# Side-chain substitutions in a minibinder against a Robertkochia sigma factor sensor

A phenylalanine on one of the target's helices, with methionines and tyrosines nearby, marked the site covered by an 87-residue helical minibinder. The target was a sensor of an ECF-type sigma factor from Robertkochia, possibly a single domain of it. All structures here were computed, and every effect on binding is a prediction drawn from them rather than a measurement.

Target sequence: MKHLLKISCILAFMFTFAGYAQIHDEEAKLIQEAFGVDKKDMLMMYMALPDDEATVFWPIYDAYTGEKNKLGMERYQILKDYAANYESLSADQADDLTTRLLKNNMAIEKLQLKYYNKMKKAVNPLQASKFIQVEKYIESTMRVRLQNNIPFIGEAGQLKG

Starting binder: MSERKREFLKALLEIMKKYKEKGKSAENEEDVEEIVEEGERELDEAFERYATDEEEYFDFAVILVPAKILLSLLLQAILLEKQRRRR

The predicted pose of the binder on its target:
């Protein structure tokens, strides 16, 4: 991960105040609508929960999504600013962005453990584990594919039409 | 947010909705692959229609790539659910 990160100096103040502080409400809302609804539909199909389990599981998932949205918006802004500015980083900006990314990763892991335990108690460990496996597969796939399309390794020319 | 980015996001949302519906017709993994490829082509076309410079290419690609991944996974889930119902 960190050998692939190139970080530039722009927008350091936006990173230091909170991931959502400088993001336009409309942009964040549209991105969550584009990904959140379809992701939940996919999870509903993959989980295939019986009605009694679904009744208790999906409200817990919705609460999880509500808390994760802040961390996701922070992640999105970190990656966006990296993509815009990777060619001219100061040492201080590289340290700040790297620290923020690692702390965001840790916060997401802590949140997922919290909600795994809630789902385990409400349903059972197998269904809660299944949720975590799907969630982490989606997260890992997006992380890899997004990183491959950011121009640290010369990918910018292929994104032009 | 720029007007062009807003229109790109709305186009993405509509394309995802369209291909979610088309995916319901898939009978096997080959059908899913064909529908995903068609959907990814439409997503790429929307990206090229709206992104006009290098800054926008990077900015819109951050959104485009997750959309393409989600489309593929969503259509695979639809097929899995359909096959499960036939048992």
């Amino acid at each position: 991960m960190k050998h692939l990160l190139k970080i530039s100096c722009i927008l350091a103040f936006m990173f230091t105040f909170a991931g959502y502080a400088q993001i336009h409400d409309e942009e964040a809302k549209l991105i969550q609508e584009a990904f959140g609804v379809d992701k939940k539909d996919m999870l509903m199909m993959y989980m295939a929960l019986p009605d009694d389990e679904a009744t208790v599981f999906w409200p817990i998932y919705d609460a999880y999504t509500g808390e994760k949205n802040k961390l996701g918006m922070e992640r999105y802004q970190i990656l966006k600013d990296y993509a815009a500015n990777y060619e001219s980083l100061s040492a201080d900006q590289a340290d700040d962005l790297t620290t923020r990314l690692l702390k965001n990763n840790m916060a997401i892991e802590k949140l997922q453990l919290k909600y795994y335990n809630k789902m385990k108690k409400a349903v059972n460990p197998l269904q809660a584990s299944k949720f975590i496996q799907v969630e982490k597969y989606i997260e890992s796939t997006m992380r890899v594919r997004l990183q491959n399309n950011i121009p640290f390794i010369g990918e910018a020319g292929q994104l032009k039409g | 947010m720029s007007e062009r980015k807003r229109e790109f996001l709305k186009a993405l949302l509509e394309i995802m909705k369209k291909y979610k519906e088309k995916g319901k017709s898939a009978e096997n993994e080959e059908d899913v692959e064909e529908i995903v490829e068609e959907g990814e082509r439409e997503l790429d076309e929307a990206f090229e229609r709206y992104a006009t410079d290098e800054e926008e290419y990077f900015d819109f690609a951050v959104i485009l790539v997750p959309a393409k991944i989600l489309l593929s996974l969503l259509l695979q889930a639809i097929l899995l659910e359909k096959q499960r119902r036939r048992r």

The binder's third helix lay across target Phe35, Met42, Met45 and Met142, while its first helix reached target Glu27, Ala34 and Asp41. Each round altered the current lead, initially the starting design. Substituted residues always belong to the binder, and the partners they touch belong to the target.

## Round 1: Met16Phe/Leu70Pro

Met16, in the first helix, only grazed target Asp38, while Leu70, in the third, packed against Phe35, Asp38 and Lys39. With Met16Phe/Leu70Pro in the binder, predicted affinity fell, and the pair was dropped.

The variant could not be placed reliably on the target. Proline lacks the backbone NH that a helix needs and may have distorted the main binding helix, although neither substitution was tested alone.

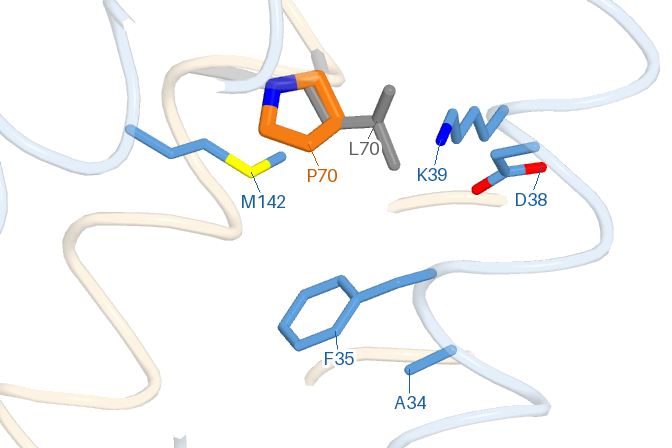
Leu70Pro, overlaid on the earlier pose near target Phe35, Asp38 and Lys39, with the old side chain gray, the new one orange and target residues blue. In every panel, a dashed line is a polar contact in that particular model; the description keeps to bonds found in a majority of the models.

## Round 2: Glu81Leu/Arg84Tyr

Late in the third helix, Glu81 rested on target Met45 and Arg84 hydrogen-bonded to that residue's backbone. The short version for Glu81Leu/Arg84Tyr was likely worse binding, so the lead stood.

No dependable pose emerged. Losing the arginine's long-reaching hydrogen-bond donor may have loosened this end, but the leucine could also have contributed.

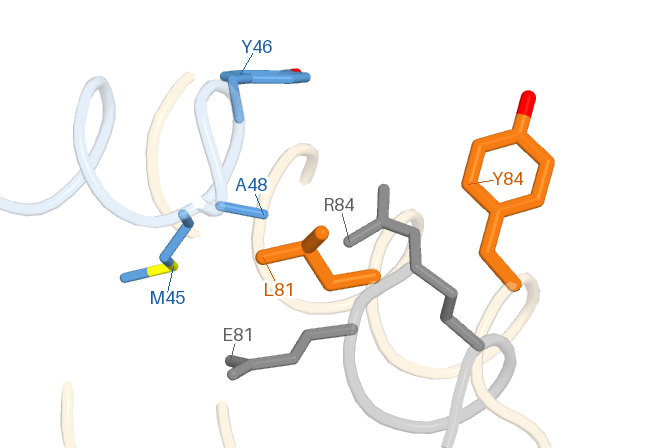
Glu81Leu/Arg84Tyr beside target Met45, Tyr46 and Ala48.

## Round 3: Leu9Phe

Leu9, in the first helix, made only glancing contact with target Leu30 and Ile31. Within the binder, Leu9Phe greatly increased predicted affinity, and the variant became the current lead.

Phe9 packed against both residues and reached Phe35 as the binder shifted position. The larger ring probably filled hydrophobic space that leucine had left open.

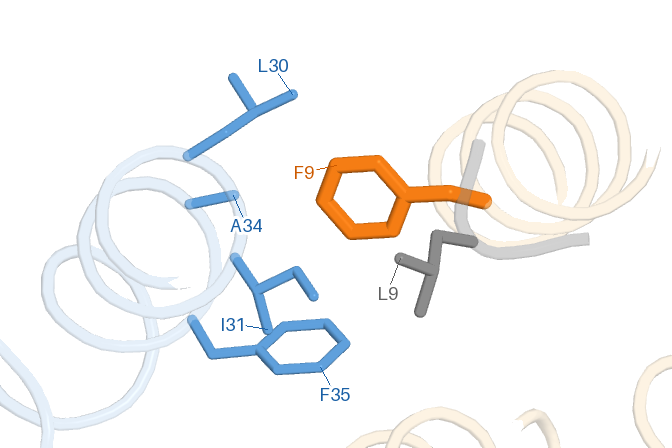
Leu9Phe with target Leu30, Ile31, Ala34 and Phe35.

## Round 4: Lys20Trp

In the current lead, Lys20 of the first helix formed a salt bridge with target Asp38. Compared with that design, Lys20Trp produced much looser predicted binding and was discarded.

The variant had no trustworthy placement. A bulky, neutral indole cannot supply a charge pair and probably suited this acidic spot poorly.

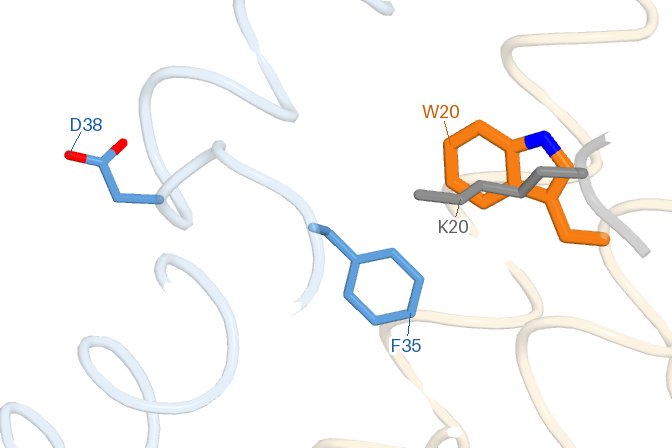
Lys20Trp near target Phe35 and Asp38.

## Round 5: Ala77Met/Leu80Trp

Along the third helix, Ala77 sat against target Met42 and Met45, and Leu80 against Tyr46. Ala77Met/Leu80Trp seemed to diminish affinity sharply in the models and was not kept.

The binder's position was left uncertain. Both side chains grew where the surfaces already met, so crowding was plausible, though their effects could not be separated.

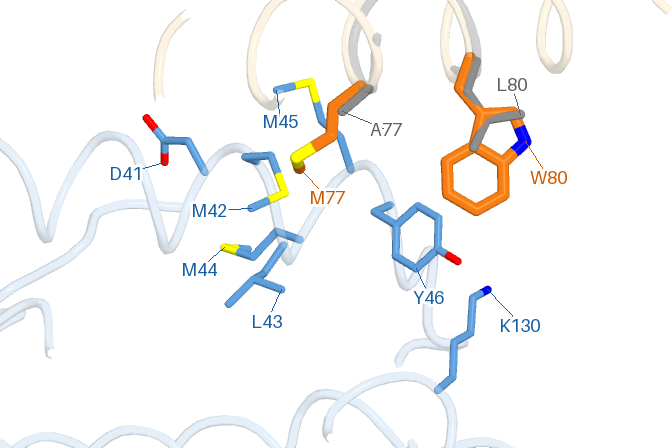
Ala77Met/Leu80Trp, overlaid on the earlier pose, near target Met42, Met45 and Tyr46.

## Round 6: Leu80Met

Leu80, the partner of target Tyr46, was next changed alone. When Leu80Met went into the binder, predicted affinity fell steeply, and leucine was retained.

Met80 still touched Tyr46, but the pose moved. Together with the tryptophan variant, this suggested that leucine's compact, branched shape mattered more than hydrophobicity alone.

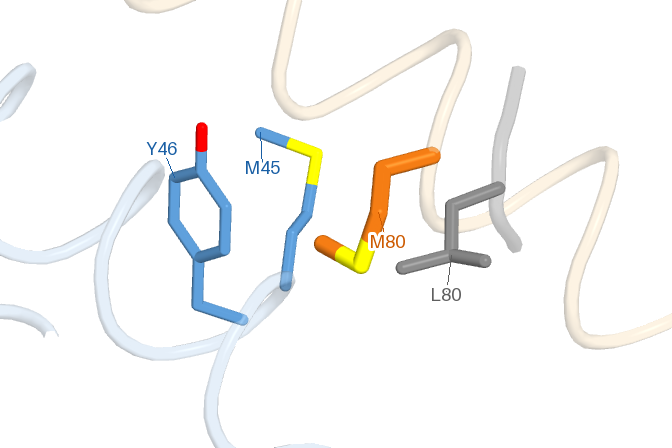
Leu80Met beside target Met45 and Tyr46.

## Round 7: Glu54Asp/Leu73Ile

Glu54, at the start of the third helix, hydrogen-bonded to target Tyr86, while Leu73 lay among Met42, Tyr137 and Ile138. For Glu54Asp/Leu73Ile, the verdict was likely much worse binding, and the lead was unchanged.

Asp54 made no stable contact, and Ile73 kept Met42 and Ile138 but lost Tyr137. The shorter acid and the branching nearer the backbone may each have cost reach.

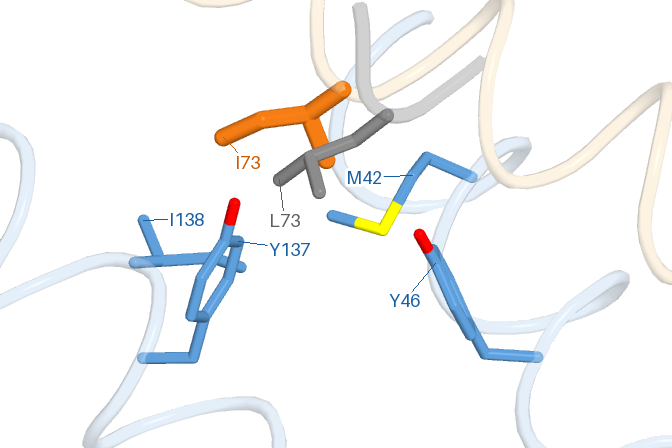
Leu73Ile among target Met42, Tyr46, Tyr137 and Ile138.

## Round 8: Phe47Lys

Phe47, in the second helix, had no lasting contact with the target. The Phe47Lys change increased the binder's predicted affinity and was carried forward.

Lys47 also stayed clear of the target. Elsewhere, binder Phe58 gained target Ala83, binder Phe9 lost Leu30 and Phe35, and binder Ile63 lost Phe35. These contacts did not explain the gain, which may have been indirect.

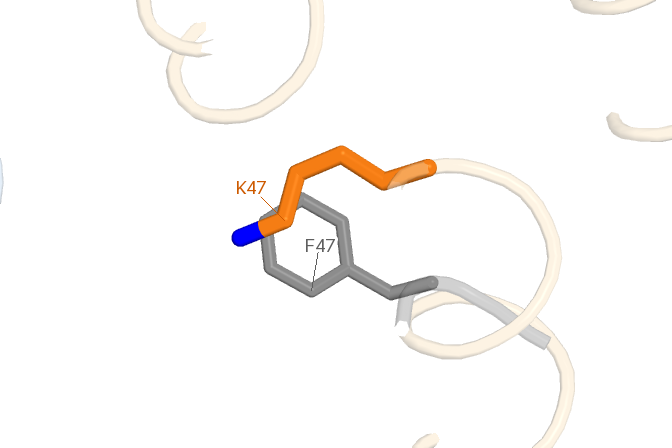
Phe47Lys, with no target residue close enough to be drawn.

## Round 9: Asp31Glu/Ile78Ala

Binder Asp31, in the second helix, had no steady partner, while Ile78, in the third, packed on target Met45. Against the current lead, Asp31Glu/Ile78Ala produced tighter predicted binding, and both substitutions were kept.

Glu31 remained off the interface, Ala78 still met Met45, and binder Leu74 gained target Asp41. A smaller side chain may have let the helix settle, or glutamate may have stabilized its own helix; neither was isolated.

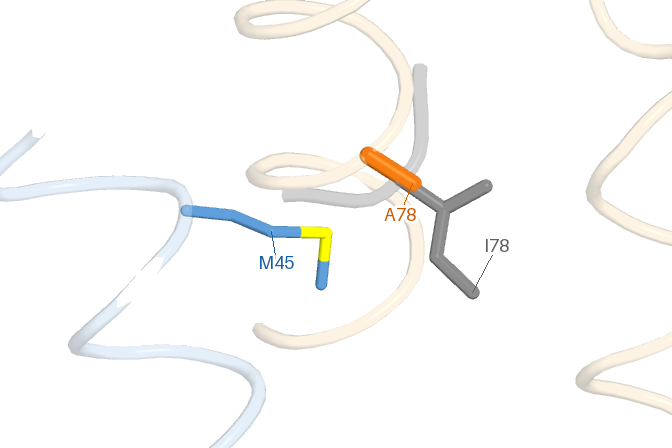
Ile78Ala next to target Met45.

## Round 10: Leu12Arg

Leu12, in the first helix, packed against target Phe35. Leu12Arg appeared to weaken predicted affinity greatly and was set aside.

Arg12 merely brushed Ile31 and Ala34, and binder Ala67 also lost Phe35. A new salt bridge from binder Glu40 to target Arg145 did not compensate. A charged group was probably a poor replacement in this hydrophobic cluster.

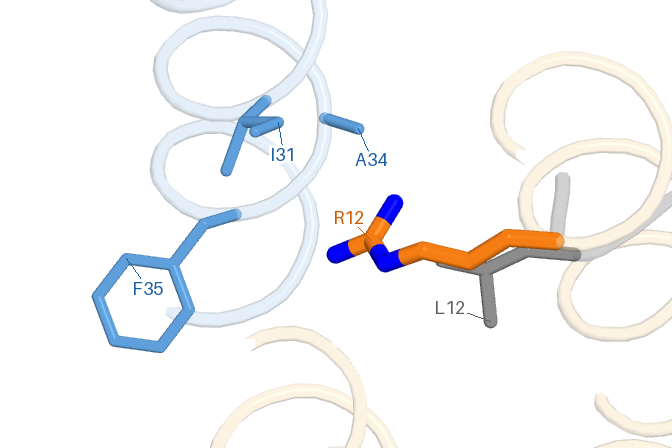
Leu12Arg near target Ile31, Ala34 and Phe35.

## Round 11: Pro66Ile

Pro66, within the third helix, touched target Phe35 and Met142. With Pro66Ile in place, predicted affinity dropped sharply, so proline stayed.

Ile66 kept both partners, but the pose shifted, separating binder Lys5 from target Tyr76 and binder Phe58 from Asn149. Proline's compact ring, or a bend it imposed, may have kept the helix aligned with the target.

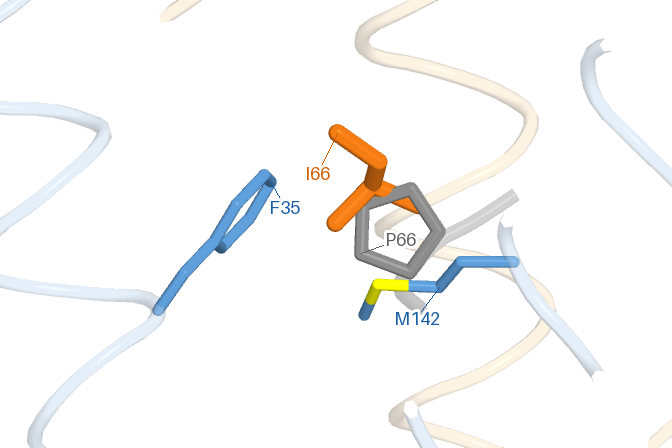
Pro66Ile with target Phe35 and Met142.

## Round 12: Tyr57Arg/Asp59Val

Early in the third helix, Tyr57 had no consistent target contact, while Asp59 hydrogen-bonded to target Tyr76. In short, Tyr57Arg/Asp59Val meant likely worse binding and was not adopted.

Arg57 skimmed Gly161, and Val59 packed on Tyr76 without the hydrogen bond. Binder Lys5 lost its links to target Glu27 and Tyr76, suggesting a disturbed polar network.

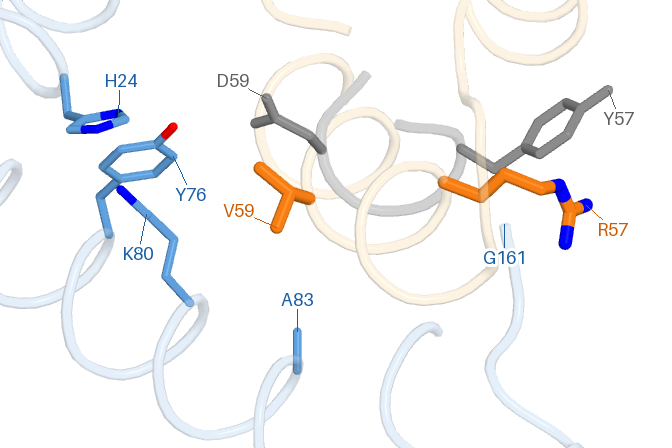
Tyr57Arg/Asp59Val near target Tyr76, Lys80, Ala83 and Gly161.

## Round 13: Asp59Val

Asp59, hydrogen-bonded to target Tyr76, was then replaced on its own. Asp59Val decreased the binder's predicted affinity, and aspartate remained.

Val59 only grazed Tyr76 and Lys80, and binder Lys5 again lost its hydrogen bond to Tyr76. This substitution was enough to cause a decline, probably because valine's side chain cannot accept a hydrogen bond.

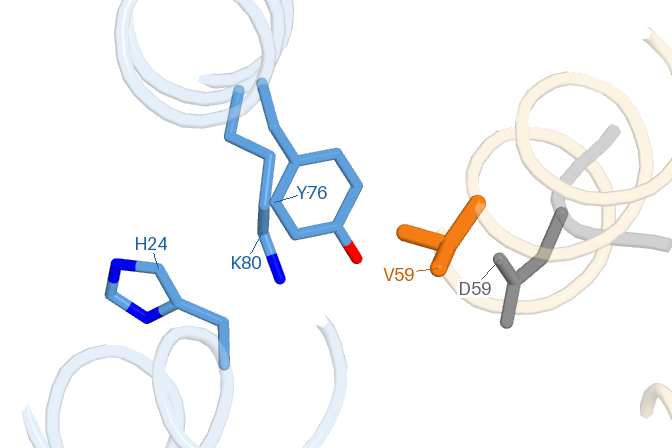
Asp59Val with target His24, Tyr76 and Lys80.

## Round 14: Ala61Phe/Ala67Lys

In the third helix, Ala61 lightly touched target Asn149 and Ala67 packed on Phe35. Relative to the current lead, Ala61Phe/Ala67Lys gave far looser predicted binding and was rejected.

Phe61 packed on Asn149, but Lys67 made little contact with Phe35 and the binder moved. Either the added bulk or a charge beside the aromatic ring could have been responsible.

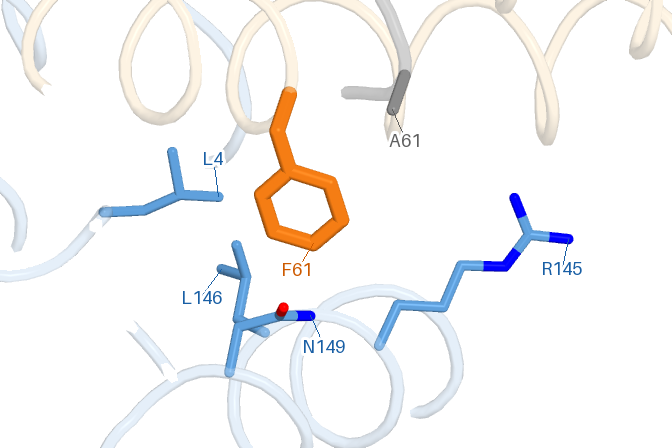
Ala61Phe near target Arg145, Leu146 and Asn149.

## Round 15: Val65Ile

Val65, in the third helix, lay against target Met142, Arg145 and Leu146. Val65Ile seemed to leave predicted affinity intact, and the lead kept valine.

Ile65 held the same partners, while contacts elsewhere were both gained and lost. The site apparently had room for the extra carbon but little use for it.

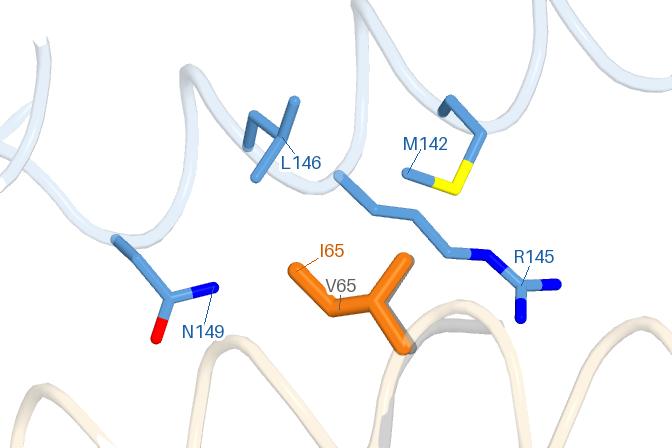
Val65Ile with target Met142, Arg145, Leu146 and Asn149.

## Round 16: Glu81Lys

Glu81 still rested on target Met45. When Glu81Lys was introduced, predicted affinity held about level, and the lead did not change.

Lys81 packed on Met45 too, although binder Ile63 lost target Ile31. Tolerance of the charge reversal suggested that this contact used the aliphatic stem common to both side chains.

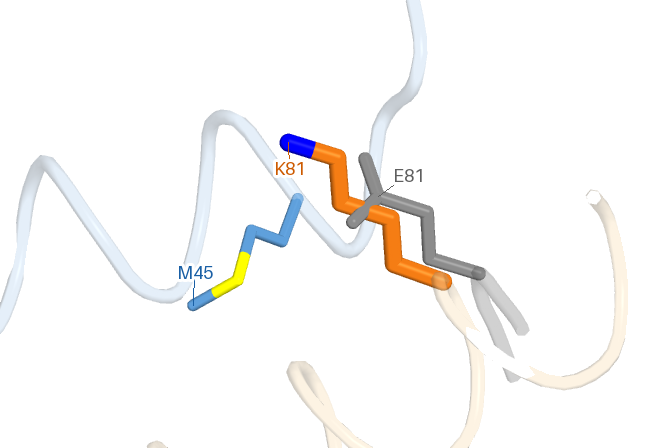
Glu81Lys beside target Met45.

## Round 17: Phe58Asp

Phe58, early in the third helix, nestled among target Leu79, Lys80, Ala83 and Asn149. The short version for Phe58Asp was likely much worse binding, so phenylalanine stayed.

No reliable pose was found. Even with target Lys80 nearby, a small carboxylate probably could not replace the ring's broad packing surface.

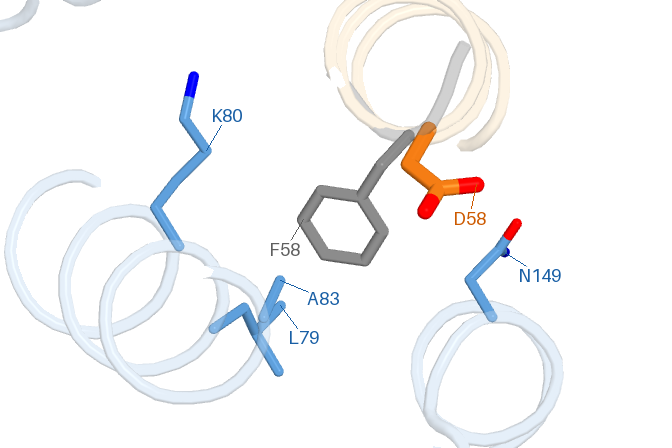
Phe58Asp, overlaid on the earlier pose, among target Leu79, Lys80, Ala83 and Asn149.

## Round 18: Ala77Ser

Ala77, in the third helix, packed against target Met42 and Met45. The Ala77Ser change lowered predicted affinity and was not kept.

Ser77 retained both partners, but binder Leu80 lost target Tyr46 and binder Lys5 lost its salt bridge to Glu27. A hydroxyl probably fit poorly against the methionines, and serine also favors helices less than alanine does.

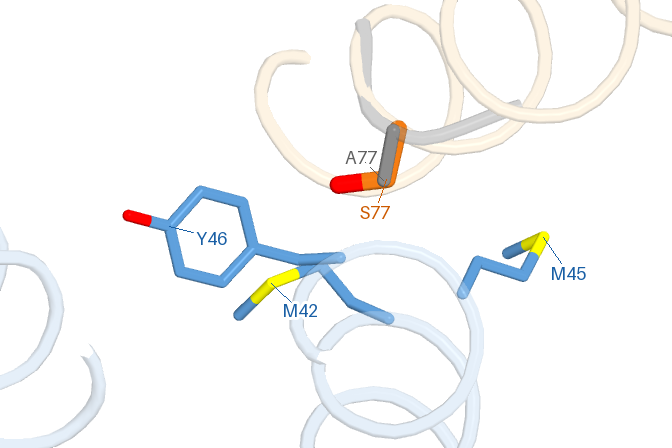
Ala77Ser with target Met42, Met45 and Tyr46.

## The resulting design

The best design came from round 9 and carried Leu9Phe/Asp31Glu/Phe47Lys/Ile78Ala. Its interface was modelled with confidence, and its predicted binding was far better than that of the start.

Final binder: MSERKREFFKALLEIMKKYKEKGKSAENEEEVEEIVEEGERELDEAKERYATDEEEYFDFAVILVPAKILLSLLLQAALLEKQRRRR

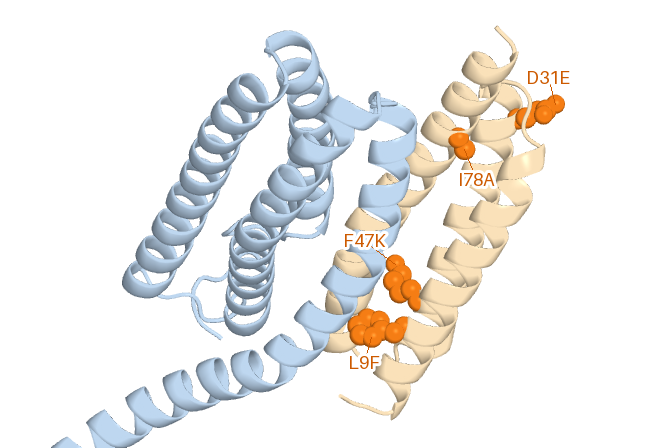
The whole final complex, with the target pale blue, the binder pale orange and side chains that differ from the start as orange spheres.

## What this target wants from a binder

The predictions favored a closely fitted hydrophobic core. Around target Ile31 and Phe35, that meant an aromatic ring at binder position 9, leucine at 12 and the compact Pro66, with Ala67 and Leu70 alongside. Binder Phe58 supplied another ring against target Leu79, Lys80 and Ala83, and either valine or isoleucine served at 65.

Near target Met42, Met45 and Tyr46, the models preferred a small nonpolar residue at binder position 77 and leucine at 80. Support for Leu73 and Ala78 came only from paired substitutions, while position 81 accepted either charge.

At the edges, the predictions favored a positive charge at binder position 20 for target Asp38 and a hydrogen-bond acceptor at 59 for Tyr76. Binder Lys5 and Arg84 added polar links to target Glu27 and the Met45 backbone. They argued against charges in place of core hydrophobic residues, greasy replacements for those polar partners at 20 and 59, and even modest changes of shape at 66 and 80.